Substitutions in a nanobody against an ArsR family regulator

The target was a DNA-binding transcriptional regulator of the ArsR family, from Actinomycetes.

Target sequence: MTADRAFDALADEVRREILSVLARHGECSAGDIAAKVGRVGRTTVSSHLRVLRTSGVVAERKAGRNRYYSLDSAGPARDALTFLQELFQSSLTELKTTAETTPAEPLPKHSGKAG

Starting nanobody (the binder), numbered sequentially along the chain: QVQLVESGGGLVQAGDSLRLSCAASGRTFSRDLGGWFRQALGKEREFVAVISGSGSGTYYTDSVKGRFTISRDNAKNTVYLQMNSLKPEDTAVYYCARLDPSFVLYATRPEYYDYWGQGTQVTVSS

All structures and changes in binding described here came from computation, not from experiment.

(1) The first candidate carried L105F in CDR3. The starting design had no reliable placement on the target, so the leucine's contacts were unknown. The predicted effect was positive, and this became the running best. F105 lay against target L10, R16, L84 and T102, where a broad aromatic ring probably gave the loop an anchor among the leucines and the aliphatic part of the arginine.

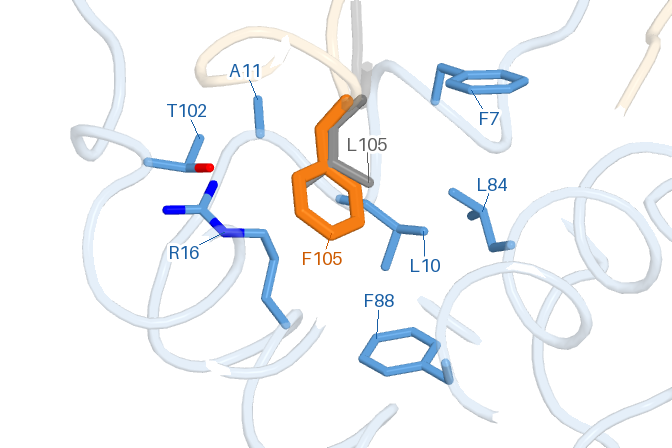
L105F near target L10, R16, L84 and T102, with the old side chain gray, the new one orange and target residues blue. Dashes in these pictures mark polar contacts in a single prediction; the text counts only contacts that most of the models share.

(2) Y112W replaced a CDR3 tyrosine that rested against target P106 and P108 and hydrogen-bonded to the P106 backbone. The score was essentially level, so the tyrosine stayed. Tryptophan only grazed target K109, and the contacts did not explain why giving up the others cost so little.

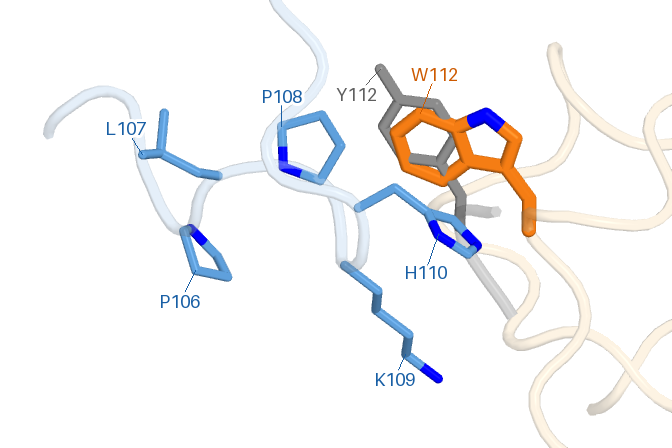
Y112W beside target residues P106 to H110.

(3) A107V enlarged a CDR3 alanine that touched target F7. This candidate was superior by the score and was carried forward. Valine reached both F7 and F83 of the target. Bridging those rings with a branched hydrophobic group apparently outweighed losses elsewhere, including the salt bridge from binder D114 to target K109.

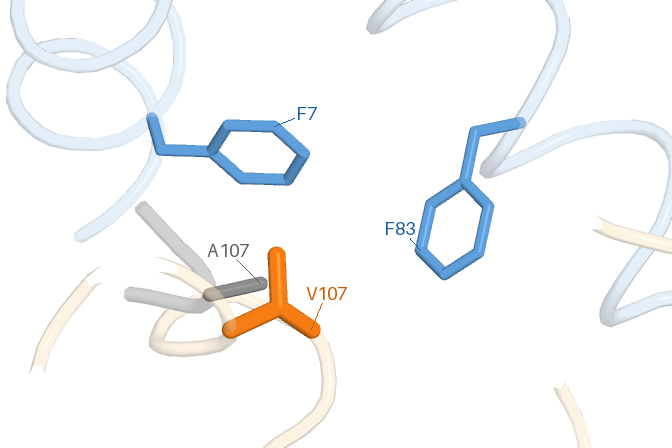
A107V with target F7 and F83.

(4) In CDR2, G57A added a methyl group where glycine had only brushed target F83 and E86. The predicted effect was positive, and A57 joined the running best. Alanine settled against target F83, E86 and L87, while binder Y106 gained a hydrogen bond to the target P103 backbone. The methyl probably filled a small gap on the helix surface and may also have stiffened the loop.

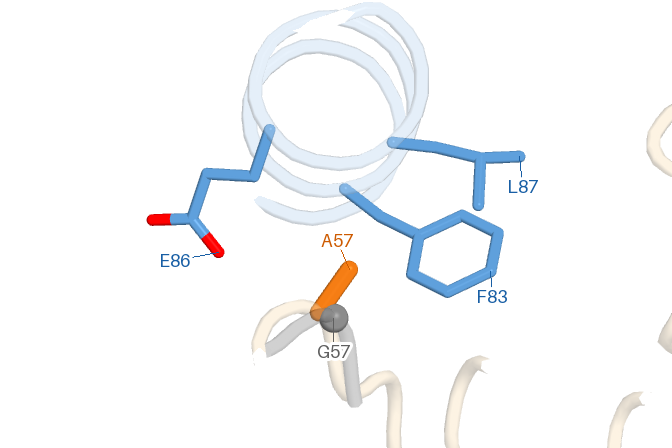
G57A with target F83, E86 and L87.

(5) F105L restored the original leucine in place of a ring that now contacted target R16, L84, F88, T98 and T102. By the score, the candidate was far inferior to the running best. Leucine retained only L84 and T102, suggesting that hydrophobicity alone was insufficient and that the site needed the reach of the ring.

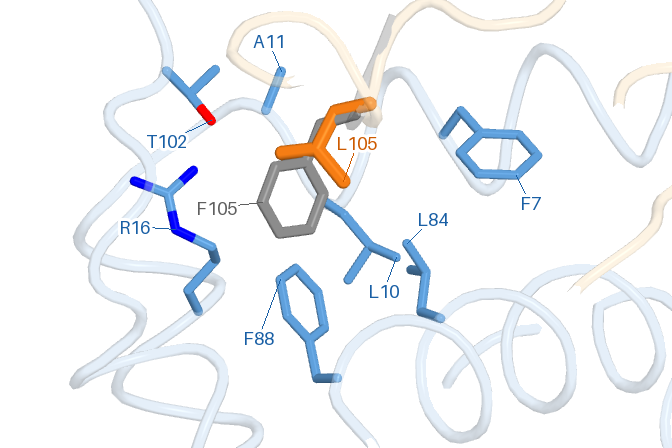
F105L among target L10, R16, L84, F88 and T102.

(6) S52R lengthened a CDR2 serine that had marginal contact with target L87. The predicted effect was negative, and serine was retained. Arginine did lie against target F83 and L87, but placing a charged group beside these nonpolar residues may have cost more than the contact returned.

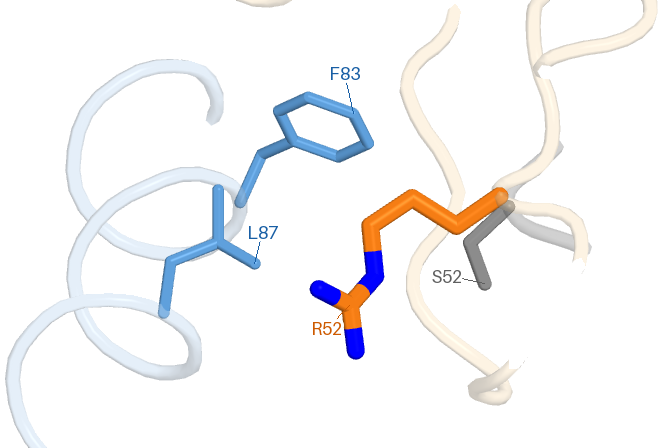
S52R with target F83 and L87.

(7) Y59E replaced a CDR2 tyrosine that hydrogen-bonded to target D4 and nestled against F7, D79, A80 and F83. This candidate proved far inferior by the score. The binder moved on the target, and glutamate touched A3, D79 and F83 but lost D4, F7 and A80. Removing the ring probably hurt, compounded by a negative charge close to target D79.

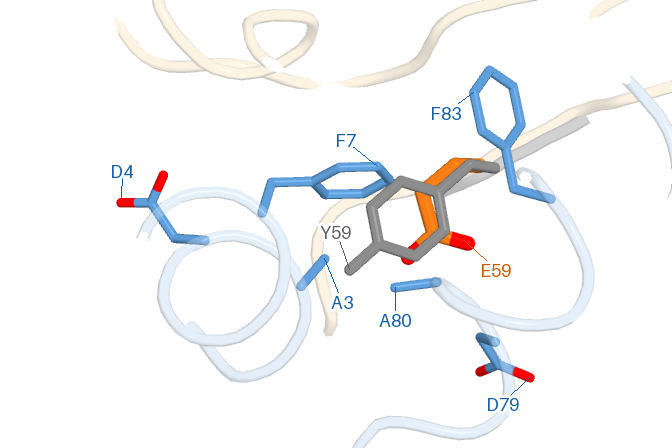
Y59E with target D4, F7, D79, A80 and F83.

(8) R109V changed a CDR3 arginine that formed a salt bridge with target D8. The predicted effect was negative, so arginine stayed. Valine made no lasting contact with the target, and the missing charge pair was the simplest explanation.

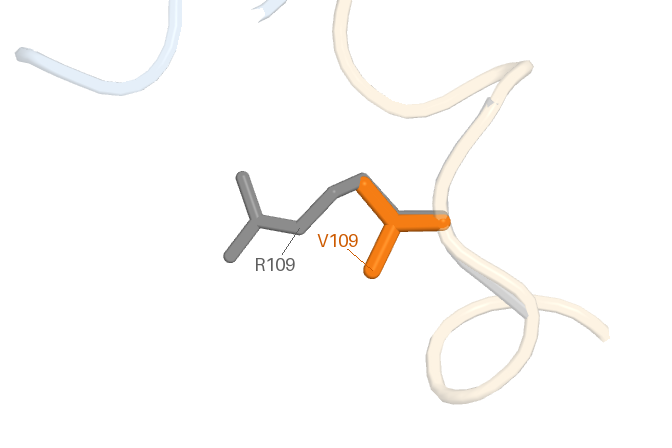
R109V, with the old binder overlaid on the new pose and no target residue near enough to draw.

(9) Next came P110E, at a CDR3 proline with no persistent target contact. It was inferior by the score and was dropped. Glutamate only skimmed target K109. New hydrogen bonds appeared elsewhere, but binder F105 lost target T102. The contacts offered no clear explanation, although proline may have helped hold the loop's shape.

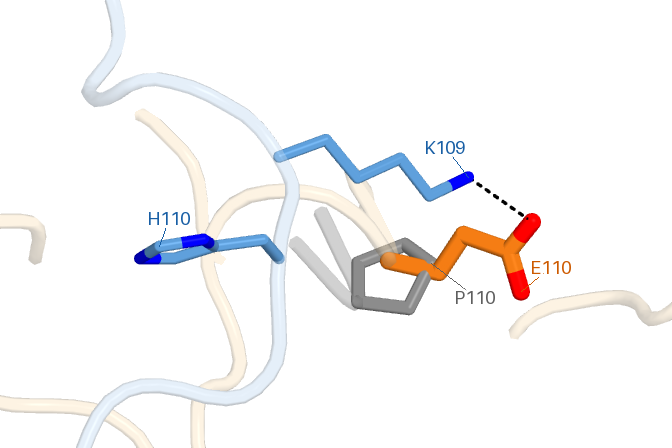
P110E near target K109 and H110.

(10) Y112V shortened the CDR3 tyrosine that leaned on target P106. The predicted effect on binding was negative, and the running best stood. Valine had no stable contact, binder F105 lost target T98 and T102, and binder Y106 lost its bond to the target P103 backbone. Since tryptophan had been tolerated even without touching P106, a large aromatic residue may have mattered more for supporting the loop than for that particular contact.

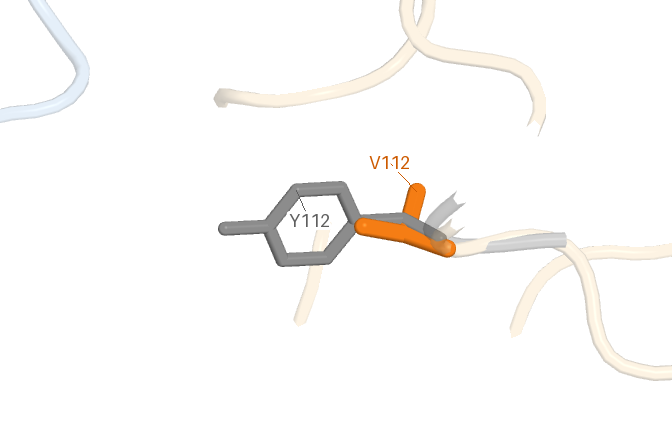
Y112V, with the old binder superimposed on the new pose and no target residue within drawing range.

(11) This candidate combined A57L in CDR2 with V104F, R109H and P110Q in CDR3. Binder A57 had contacted target F83, E86 and L87, V104 had touched L87, R109 had paired with D8, and P110 had no regular partner. The predicted effect was strongly negative, and all were discarded. No dependable complex was modelled. Crowding near target L87 and loss of the salt bridge were plausible causes, but no single substitution could be blamed.

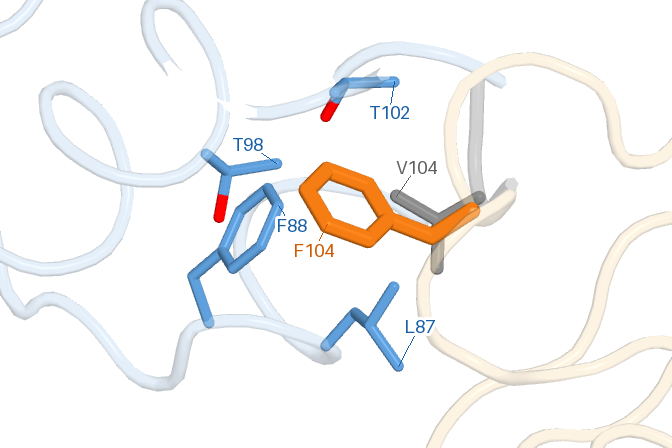
V104F near target L87, F88, T98 and T102, with the variant overlaid on the earlier design's pose.

(12) S52P returned to the CDR2 serine at the edge of target L87. The score placed this candidate as inferior to the running best. Proline contacted target F83 and L87, but the binder repositioned, losing the F105 contact with target T102 and the Y106 bond to target P103. As with arginine, more contact here did not help, perhaps because the loop depended on serine's small size or hydroxyl.

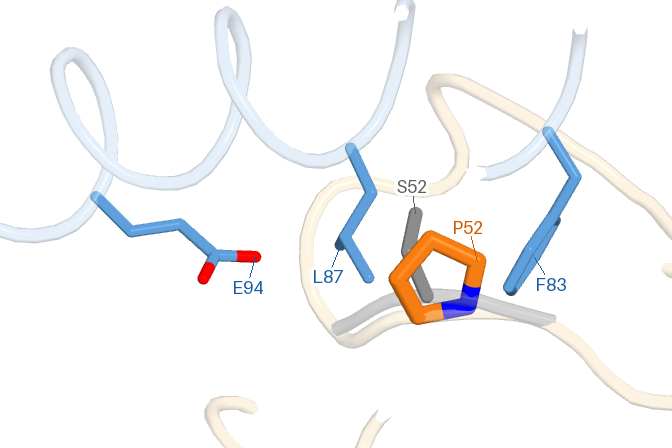
S52P near target F83, L87 and E94, with the old binder overlaid on the new pose.

(13) Y59Q put a neutral amide in place of the tyrosine that bonded to target D4 and sat against F7, D79, A80 and F83. Its predicted effect was strongly negative, and Y59 remained. The model gave no trustworthy placement. Because glutamine carried no charge, repulsion was unlikely to be the whole story for Y59E, and the lost ring was the likely common cause.

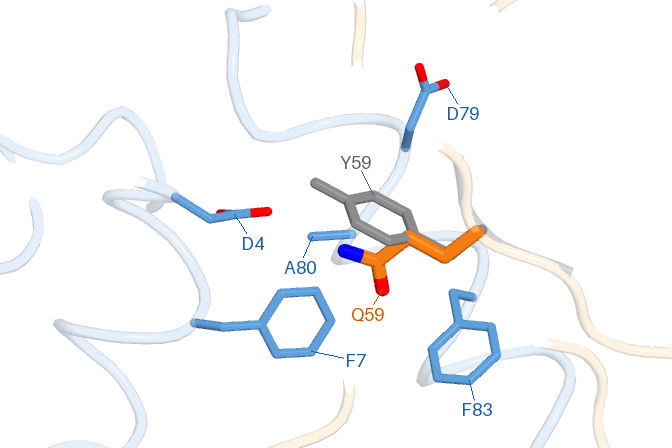
Y59Q near target D4, F7, D79, A80 and F83, with the variant superimposed on the earlier design's pose.

(14) T58D in CDR2 was tried together with F103Y, F105S and Y112N in CDR3. Binder T58 had grazed target F83, F103 and Y112 had both touched P106, and F105 had contacted R16, L84, F88, T98 and T102. The combination was far inferior by the score and was not kept. Its binding mode was unresolved. The earlier single substitutions made the lost rings at binder 105 and 112 the leading suspects, without separating their shares.

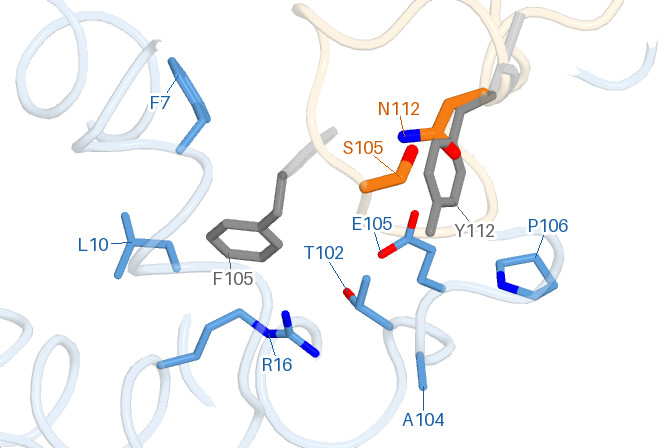
F105S and Y112N near target L10, R16, T102 and P106, with the variant overlaid on the earlier design's pose.

(15) Another candidate joined S56R in CDR2 to P101L, F103D and P110A in CDR3. Binder S56 had brushed target E86 and F103 had rested on P106, while neither proline had a consistent contact. The predicted effect was negative, leaving the running best unchanged. In an altered pose, R56 hydrogen-bonded to target Q89 and L101 reached L87, but D103 only skimmed P106 and L107, and A110 stayed clear. Losing the ring at 103 or the proline at 110 may have outweighed the gains.

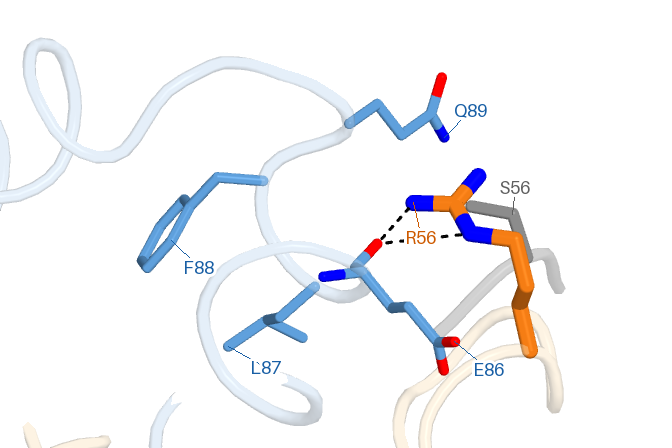
S56R beside target E86, L87, F88 and Q89.

(16) V107A trimmed the CDR3 valine spanning target F7 and F83 back to alanine. This reversal was inferior by the score, so valine stayed. Alanine made only faint contact with F7 and none with F83, supporting the idea that valine's extra carbons filled useful space between the rings.

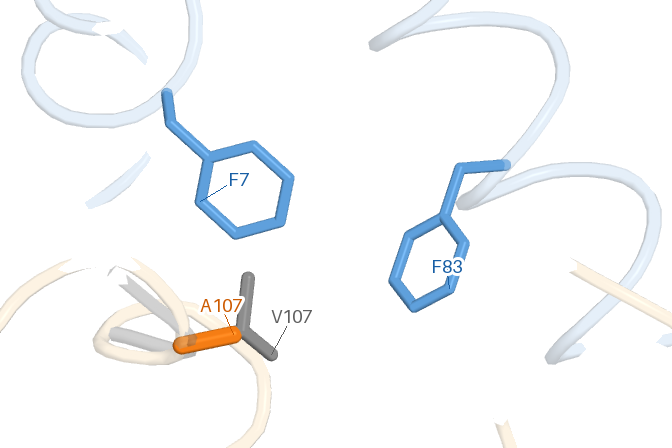
V107A with target F7 and F83.

(17) S56R in CDR2 was combined with P101M, S102R and F103Y in CDR3. Beforehand, binder S56 and S102 had lightly touched target E86 and T102 respectively, P101 had no settled contact, and F103 lay against P106. The predicted effect was positive, and the whole set entered the running best. M101 met target L87 and F88, R102 hydrogen-bonded through its backbone to T102, and R56 merely grazed E86 and Q89. Y103 lay along target P103, E105, P106 and L107 and bonded to the E105 backbone. Wider coverage of the helix and the proline-rich tail probably helped, though no substitution was tested alone.

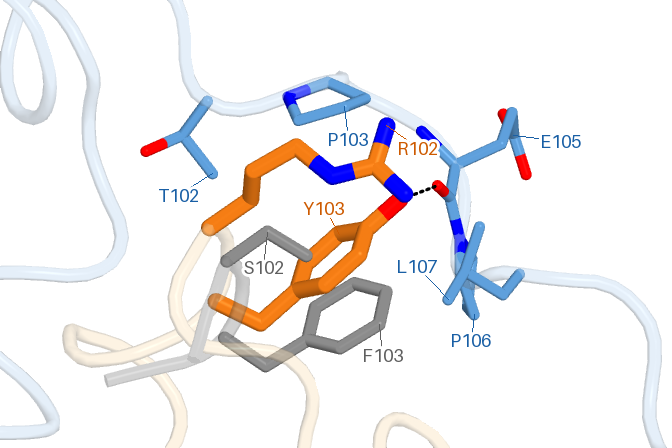
F103Y and S102R with target T102, P103, E105, P106 and L107.

(18) Y59W enlarged the CDR2 ring that sat against target F7, D79, A80 and F83. By the score it was far inferior, and tyrosine was kept. Tryptophan preserved those contacts and added target A3, and binder L33 and D62 found new partners. However, binder K65 lost its salt bridge with target D79, F105 lost L19, and Y106 lost its bond to the A11 backbone. The larger ring probably disturbed the surrounding fit, so aromaticity alone seemed insufficient.

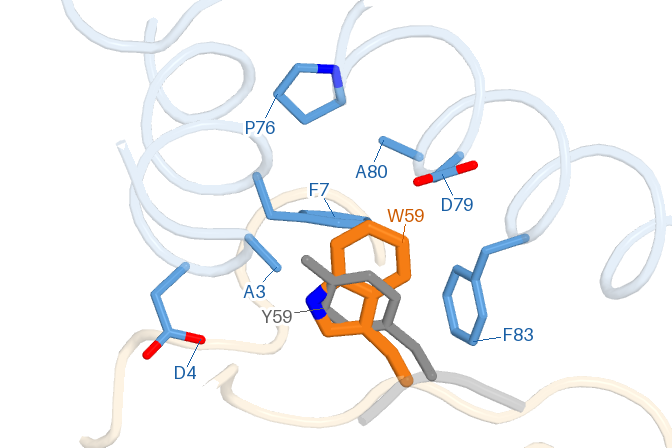
Y59W with target A3, F7, D79, A80 and F83.

The best design overall was candidate 17, carrying S56R, G57A, P101M, S102R, F103Y, L105F and A107V. It was far superior to the start by the score, and its interface was modelled with confidence.

Final sequence: QVQLVESGGGLVQAGDSLRLSCAASGRTFSRDLGGWFRQALGKEREFVAVISGSGRATYYTDSVKGRFTISRDNAKNTVYLQMNSLKPEDTAVYYCARLDMRYVFYVTRPEYYDYWGQGTQVTVSS

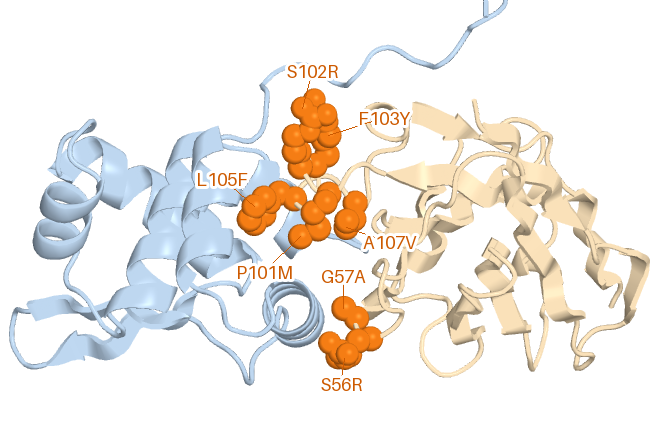
The whole final complex, with the target pale blue, the binder pale orange and side chains that differ from the start as orange spheres.

The predictions favored a binder that covered the target's hydrophobic helical surface with closely sized side chains. The clearest requirements were phenylalanine at binder 105, reaching toward target L10, R16, L19 and L84, and tyrosine at 59, against target F7, D79, A80 and F83. Small hydrophobic groups filled the gaps, with valine at binder 107 spanning target F7 and F83, and alanine at 57 beside target F83, E86 and L87.

Around that core, the models favored a large aromatic residue at binder 112, serine at 52, proline at 110 and arginine at 109, which had paired with target D8 in earlier designs. Methionine at binder 101 near target L87 and F88, and tyrosine at 103 along the tail, were supported only as part of a group. The changes to avoid were shrinking the side chains at 105, 107 or 112, making 59 acidic, a polar amide or bulkier, and putting arginine or proline at 52. Extra contacts at one position did not reliably improve predicted binding, particularly when contacts elsewhere were lost.